Recognition of a phage tail assembly protein by a nanobody

The target was a phage tail assembly protein from the FCB group, or possibly one domain of it.

Target sequence: MEYTLIKPVTKSNGEEIKTVEIRESFTGRDVRTVCNSKGEGDAQVKLVVCATGFSDTFVDNMDARDVNAISKMVKPFFSVGEN

The binder was a nanobody of 126 residues, numbered sequentially along its chain rather than by an antibody convention.

Starting sequence: QVQLVESGGGLVQPGGSLRLSCAASGSDGRYLYRGWYRQAPGKQRELVAHITRSGRTDYADSVKGRFTISRDNAKNTVYLQMNSLKPEDTAVYYCNESLRYPDDDDGYDDEGYSSWGQGTQVTVSS

The site on the target combined charged strand residues (E2, K11, E15, E21), a nonpolar patch at I17 and F54, accessible backbone at T52 and G53, and a helix bearing R29 and D30. The binder's CDR2 met the strands, CDR1 lay against target E21, R23 and T52, and CDR3 reached from the patch to the helix. All structures and binding outcomes here were computed predictions, unsupported by experiment. Each mutant was made from the best design so far, called the working design, and compared with it.

1. With Y101->T in CDR3, the predicted hold on the target was far looser than that of the starting design. The tyrosine had rested against target I17 and F54 while its backbone hydrogen-bonded to that of G53. With threonine, the binder could not be placed reliably, suggesting that a short, branched side chain could not cover the patch.

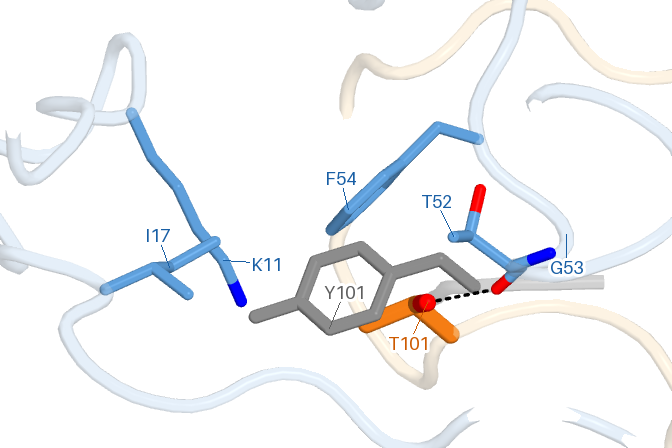
Y101->T is shown with target K11, I17, T52, G53 and F54, with the old side chain gray, the new one orange and target residues blue. These views use one predicted model apiece and draw its polar contacts as dashes; a bond that most other predictions lack is treated as absent in the text.

2. The CDR3 mutation D105->P was predicted to enhance affinity, and it entered the working design. The aspartate had only grazed target S12, and proline made no lasting contact. Elsewhere, binder D61 gained a hydrogen bond to target N13, binder Y101 reached target F58, and binder D103 formed a salt bridge with target K11. Proline restricts the backbone and may have steadied a loop shape that suited its neighbours.

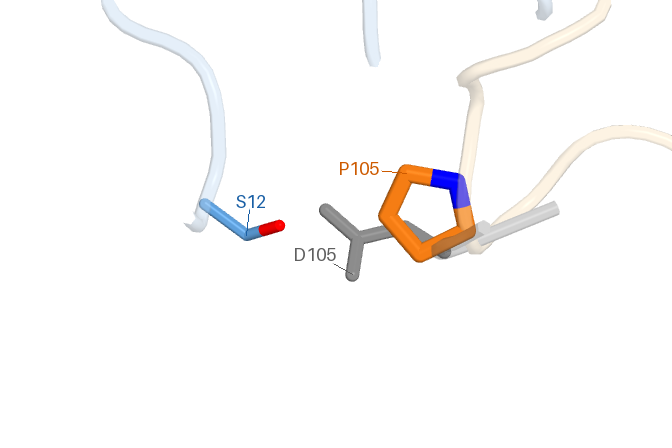
D105->P is shown beside target S12.

3. The mutant carrying Y101->V and D104->W looked like a far worse binder in the model. Binder Y101 had covered target I17, F54 and F58, while binder D104 had hydrogen-bonded to target S55 and leaned on F58. No dependable binding arrangement remained. Loss of the ring or the bulk of tryptophan could have been responsible, and their effects were not separated.

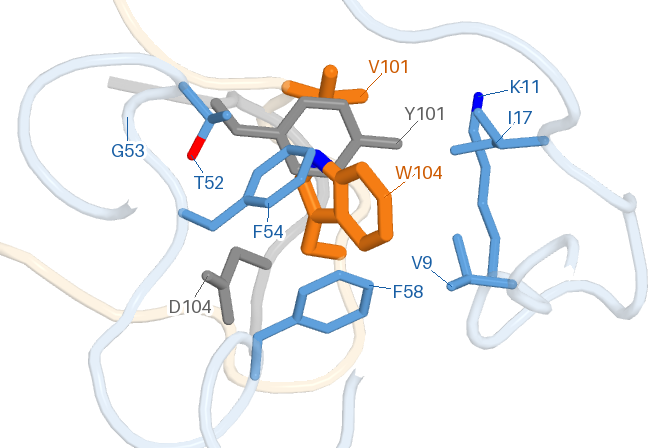
Y101->V and D104->W are shown with target residues including I17, G53, F54 and F58.

4. Judged against the working design, D103->S gave a looser predicted hold. Serine, short and neutral, gave up the salt bridge to target K11 and found no steady partner, and binder Y101 lost contact with target F58. The charge pair may therefore have helped to seat this stretch of CDR3.

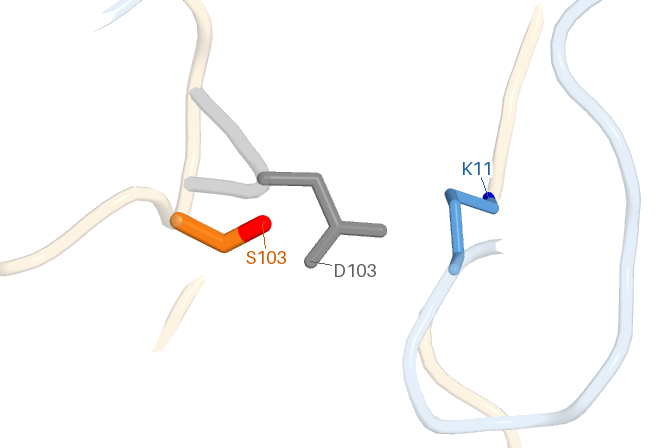
D103->S is shown beside target K11.

5. D104->Y was computed to reduce affinity. Tyrosine still hydrogen-bonded to target S55 and lay against F58, but lacked the aspartate's bond to the S55 backbone. Binder Y101, D103 and D106 also lost their respective contacts with target F58, K11 and T57. The large ring seemed to fit only at the expense of the surrounding loop.

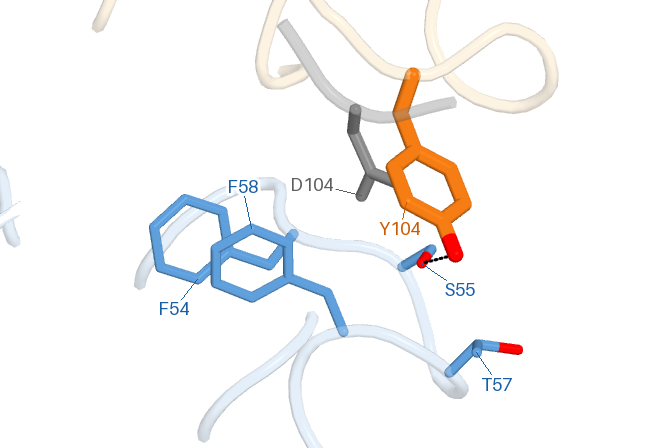
D104->Y is shown with target F54, S55, T57 and F58.

6. The D104->N mutant was modelled as neither a better nor a worse binder, and it was not carried forward. Asparagine hydrogen-bonded to the backbone of target G53 and S55 and nestled against F54 and S55. Binder P105 took over the contact with target F58, and binder D106 gained hydrogen bonds to target S55 and T57, while binder Y113 lost its bond to target D30. A compact polar group apparently sufficed at position 104, even without a charge.

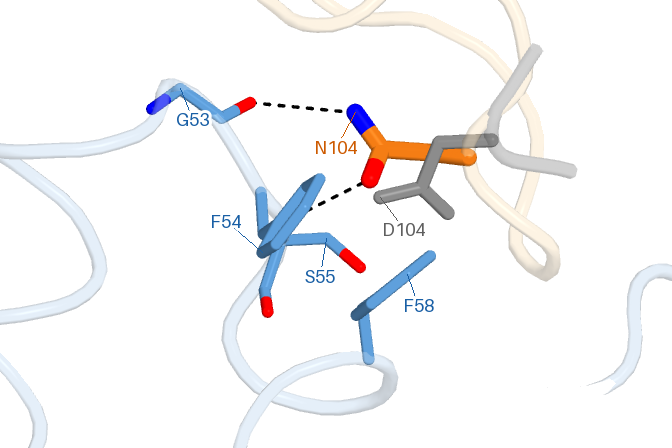
D104->N is shown with target G53, F54, S55 and F58.

7. With Y101->M, the computed hold was far looser. The tyrosine's contacts with target I17, G53, F54 and F58 gave way to a complex too uncertain to describe. Methionine is sizeable and nonpolar but flexible, so the result suggested that the patch favored a flat, rigid ring over hydrophobicity alone.

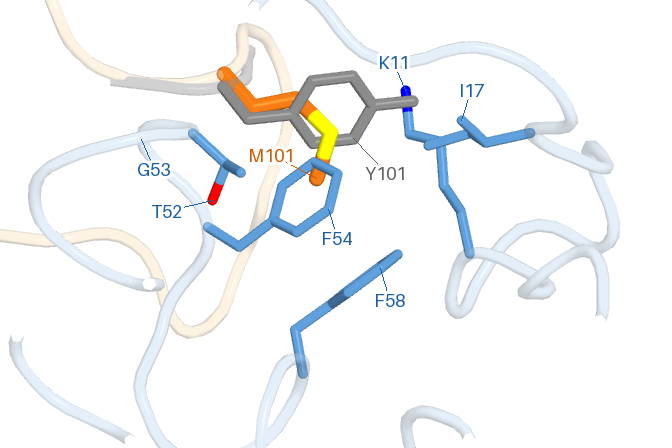
Y101->M is shown with target residues including I17, G53, F54 and F58.

8. Together, T52->R in CDR2 and Y113->E in CDR3 were predicted to reduce affinity greatly. Binder T52 had touched and hydrogen-bonded to target E21, and binder Y113 had lain against target R29 while bonding to D30. The mutant had no trustworthy placement. Arginine may have crowded the strand, or glutamate may have been repelled by target D30, but this pair could not distinguish the two.

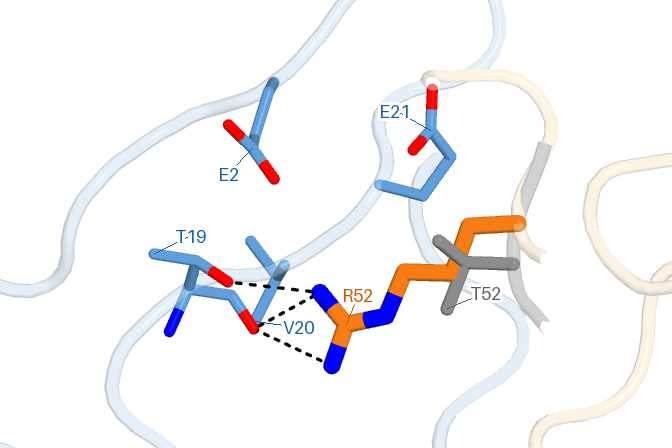
Binder T52->R is shown with target E2, T19, V20 and E21.

9. The mutant with Y101->F and G107->R, both in CDR3, looked like a worse binder in the prediction. Phenylalanine preserved the tyrosine's packing and backbone hydrogen bond, and binder D103 gained packing against target K11. The glycine had brushed target S55, whereas arginine found no stable partner. These contacts did not explain the decline, which could have come from either mutation.

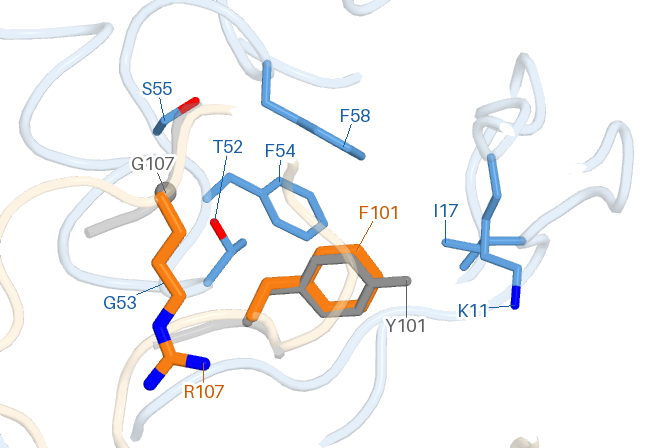
Y101->F and G107->R are shown with target residues including I17, F54, S55 and F58.

10. With P102->S and P105->D in CDR3, the modelled hold was far looser. Neither proline had engaged the target steadily, nor did the serine, and the restored aspartate only skimmed target S55. Binder D103 traded its salt bridge with target K11 for a hydrogen bond to S12. Binder R56 lost its links to target E21 and the T19 backbone, although binder R53 gained contact with E21. The prolines probably acted through loop shape, though their shares in the loss were unresolved.

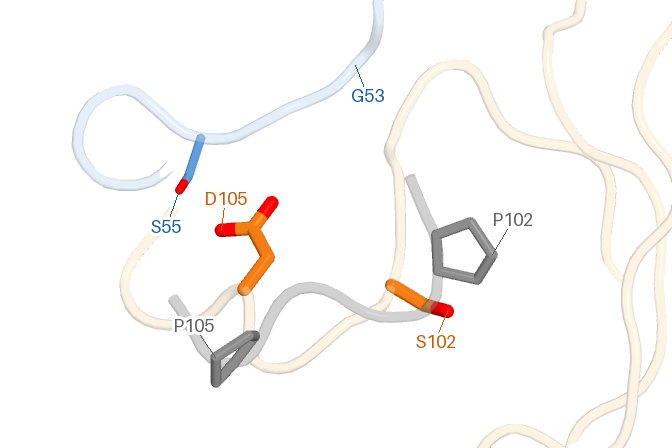
P102->S and P105->D are shown with target G53 and S55.

11. The CDR1 pair D28->G and L32->T was computed to enhance affinity, and both joined P105 in the working design. Position 28 had no steady contact before or after. Threonine kept the leucine's packing against target E21 and R23 but not against target T52. Binder R56 gained a hydrogen bond to target T19 while losing its bond to that residue's backbone and its salt bridge with E21, and binder S54 lost a hydrogen bond to target E2. The contacts offered no clear reason for the gain, and neither mutation could be credited alone.

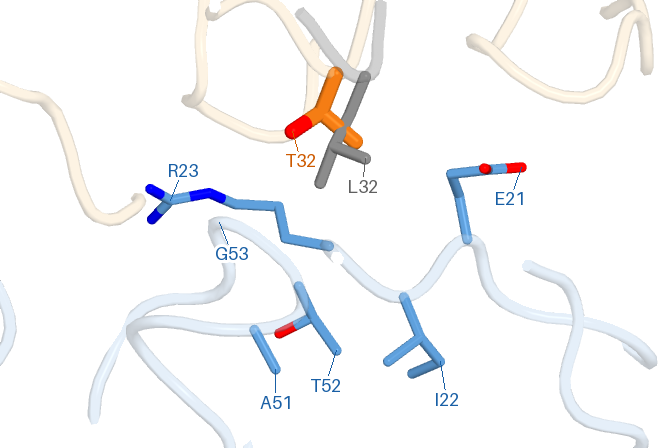
L32->T is shown with target residues including E21, R23 and T52.

12. The single mutant T52->R was modelled as a far worse binder. Threonine had fitted against target E21 and hydrogen-bonded to it, whereas arginine left the binder without a credible position. Although its charge complemented the glutamate, it was probably too long for the space. This mutation alone could thus have accounted for mutant 8, leaving the effect of Y113->E unknown.

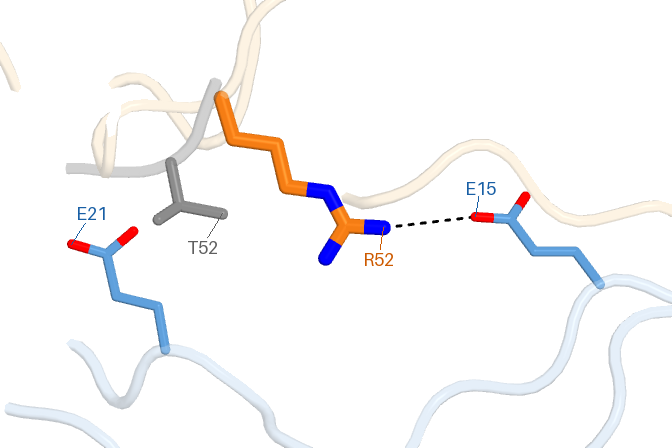
Binder T52->R is shown with target E15 and E21.

13. Relative to the working design, L99->P in CDR3 loosened the predicted hold. Proline lay against target R23 as leucine had, but binder R56 lost its hydrogen bond to target T19. The smaller surface or constrained backbone of proline may have suited this position poorly.

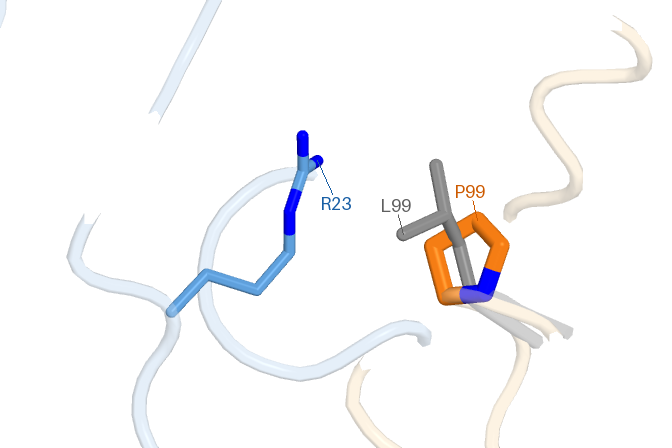
L99->P is shown beside target R23.

14. L99->E was predicted to be an affinity-reducing mutation. Glutamate retained the packing against target R23 and added salt bridges to R23 and R29, but came close to the like charge of target D30. Binder R56 again lost its bond to target T19. Repulsion and the cost of stripping water from a carboxylate may have outweighed the new charge pairs.

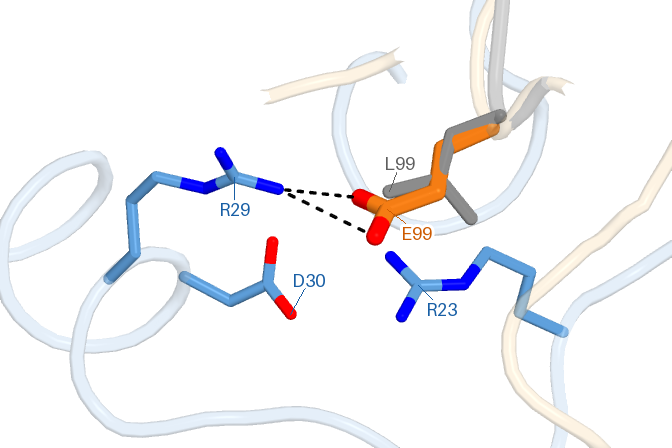
L99->E is shown with target R23, R29 and D30.

15. The D103->E mutant looked like a better binder in the model and became the working design. Glutamate, like aspartate, lay against target K11 and formed a salt bridge with it. The contacts were unchanged in kind, but the extra methylene group may have let the charges meet with less strain in CDR3.

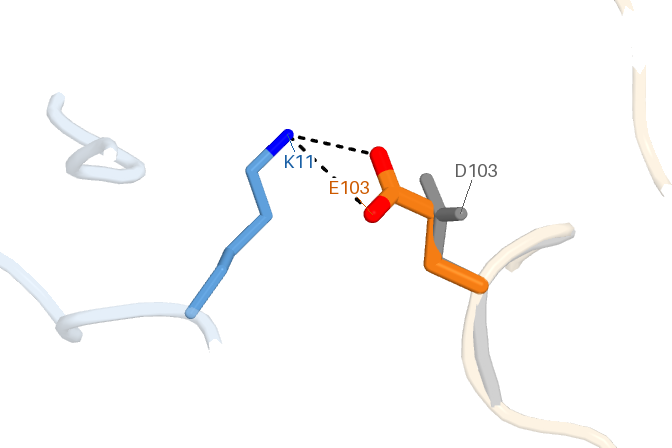
D103->E is shown beside target K11.

16. With Y33->R in CDR1, the expected hold was far looser. The tyrosine had hydrogen-bonded to the backbone of target T52, and no reliable complex emerged with arginine. Arginine can also donate hydrogen bonds, but its flexible, charged side chain presumably could not stand in for a hydroxyl held on a rigid ring.

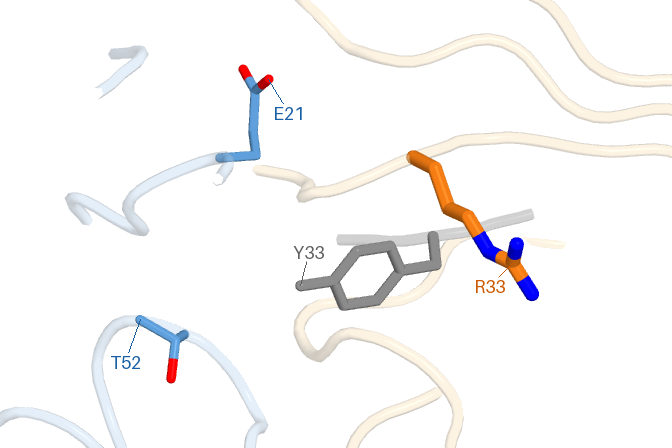
Y33->R is shown with target E21 and T52.

The best design overall was mutant 15, which carried D28->G, L32->T, D103->E and D105->P. It was predicted to bind far better than the starting design, and its interface was modelled with confidence.

Final sequence: QVQLVESGGGLVQPGGSLRLSCAASGSGGRYTYRGWYRQAPGKQRELVAHITRSGRTDYADSVKGRFTISRDNAKNTVYLQMNSLKPEDTAVYYCNESLRYPEDPDGYDDEGYSSWGQGTQVTVSS

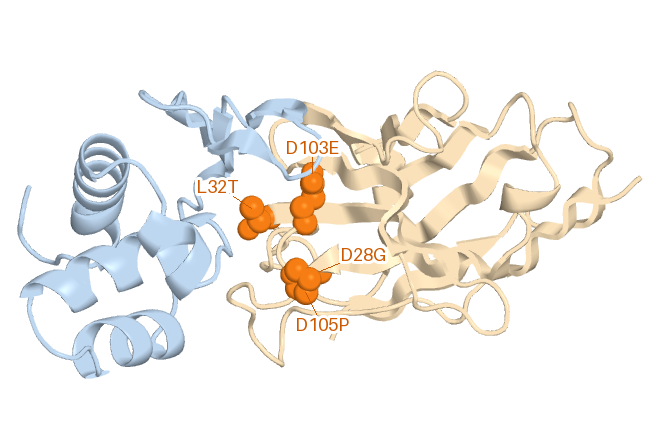
The whole final complex is shown with the target pale blue, the binder pale orange and the side chains that differ from the start as orange spheres.

Taken together, the predictions favored an aromatic ring at binder position 101, over target I17, F54 and F58, with tyrosine the best supported. They favored an acid at 103, preferably glutamate, opposite target K11, and a compact polar residue at 104, aspartate or asparagine, beside target S55. Proline was beneficial at 105, apparently for loop shape, and the best design retained P102. Binder Y33, T52 and L99 were each preferred to the replacements tried, while G28 and T32 were supported only as a pair.

The final interface also included salt bridges from binder R56, D58, K64 and D110 to target E2, K11, E15 and R29, respectively. Binder Y108 lay against target R29, T33, V49, C50 and G53, with hydrogen bonds to R29, D30 and the backbone of G53 and F54. None of these binder positions was mutated, so their importance remained untested.

The predictions disfavored nonaromatic residues at binder position 101, arginine at 33 or 52, serine at 103, a bulky ring at 104, and proline or glutamate at 99. They favored keeping the close-fitting side chains and adjusting the loops around them over adding a charge merely because an opposite one lay nearby.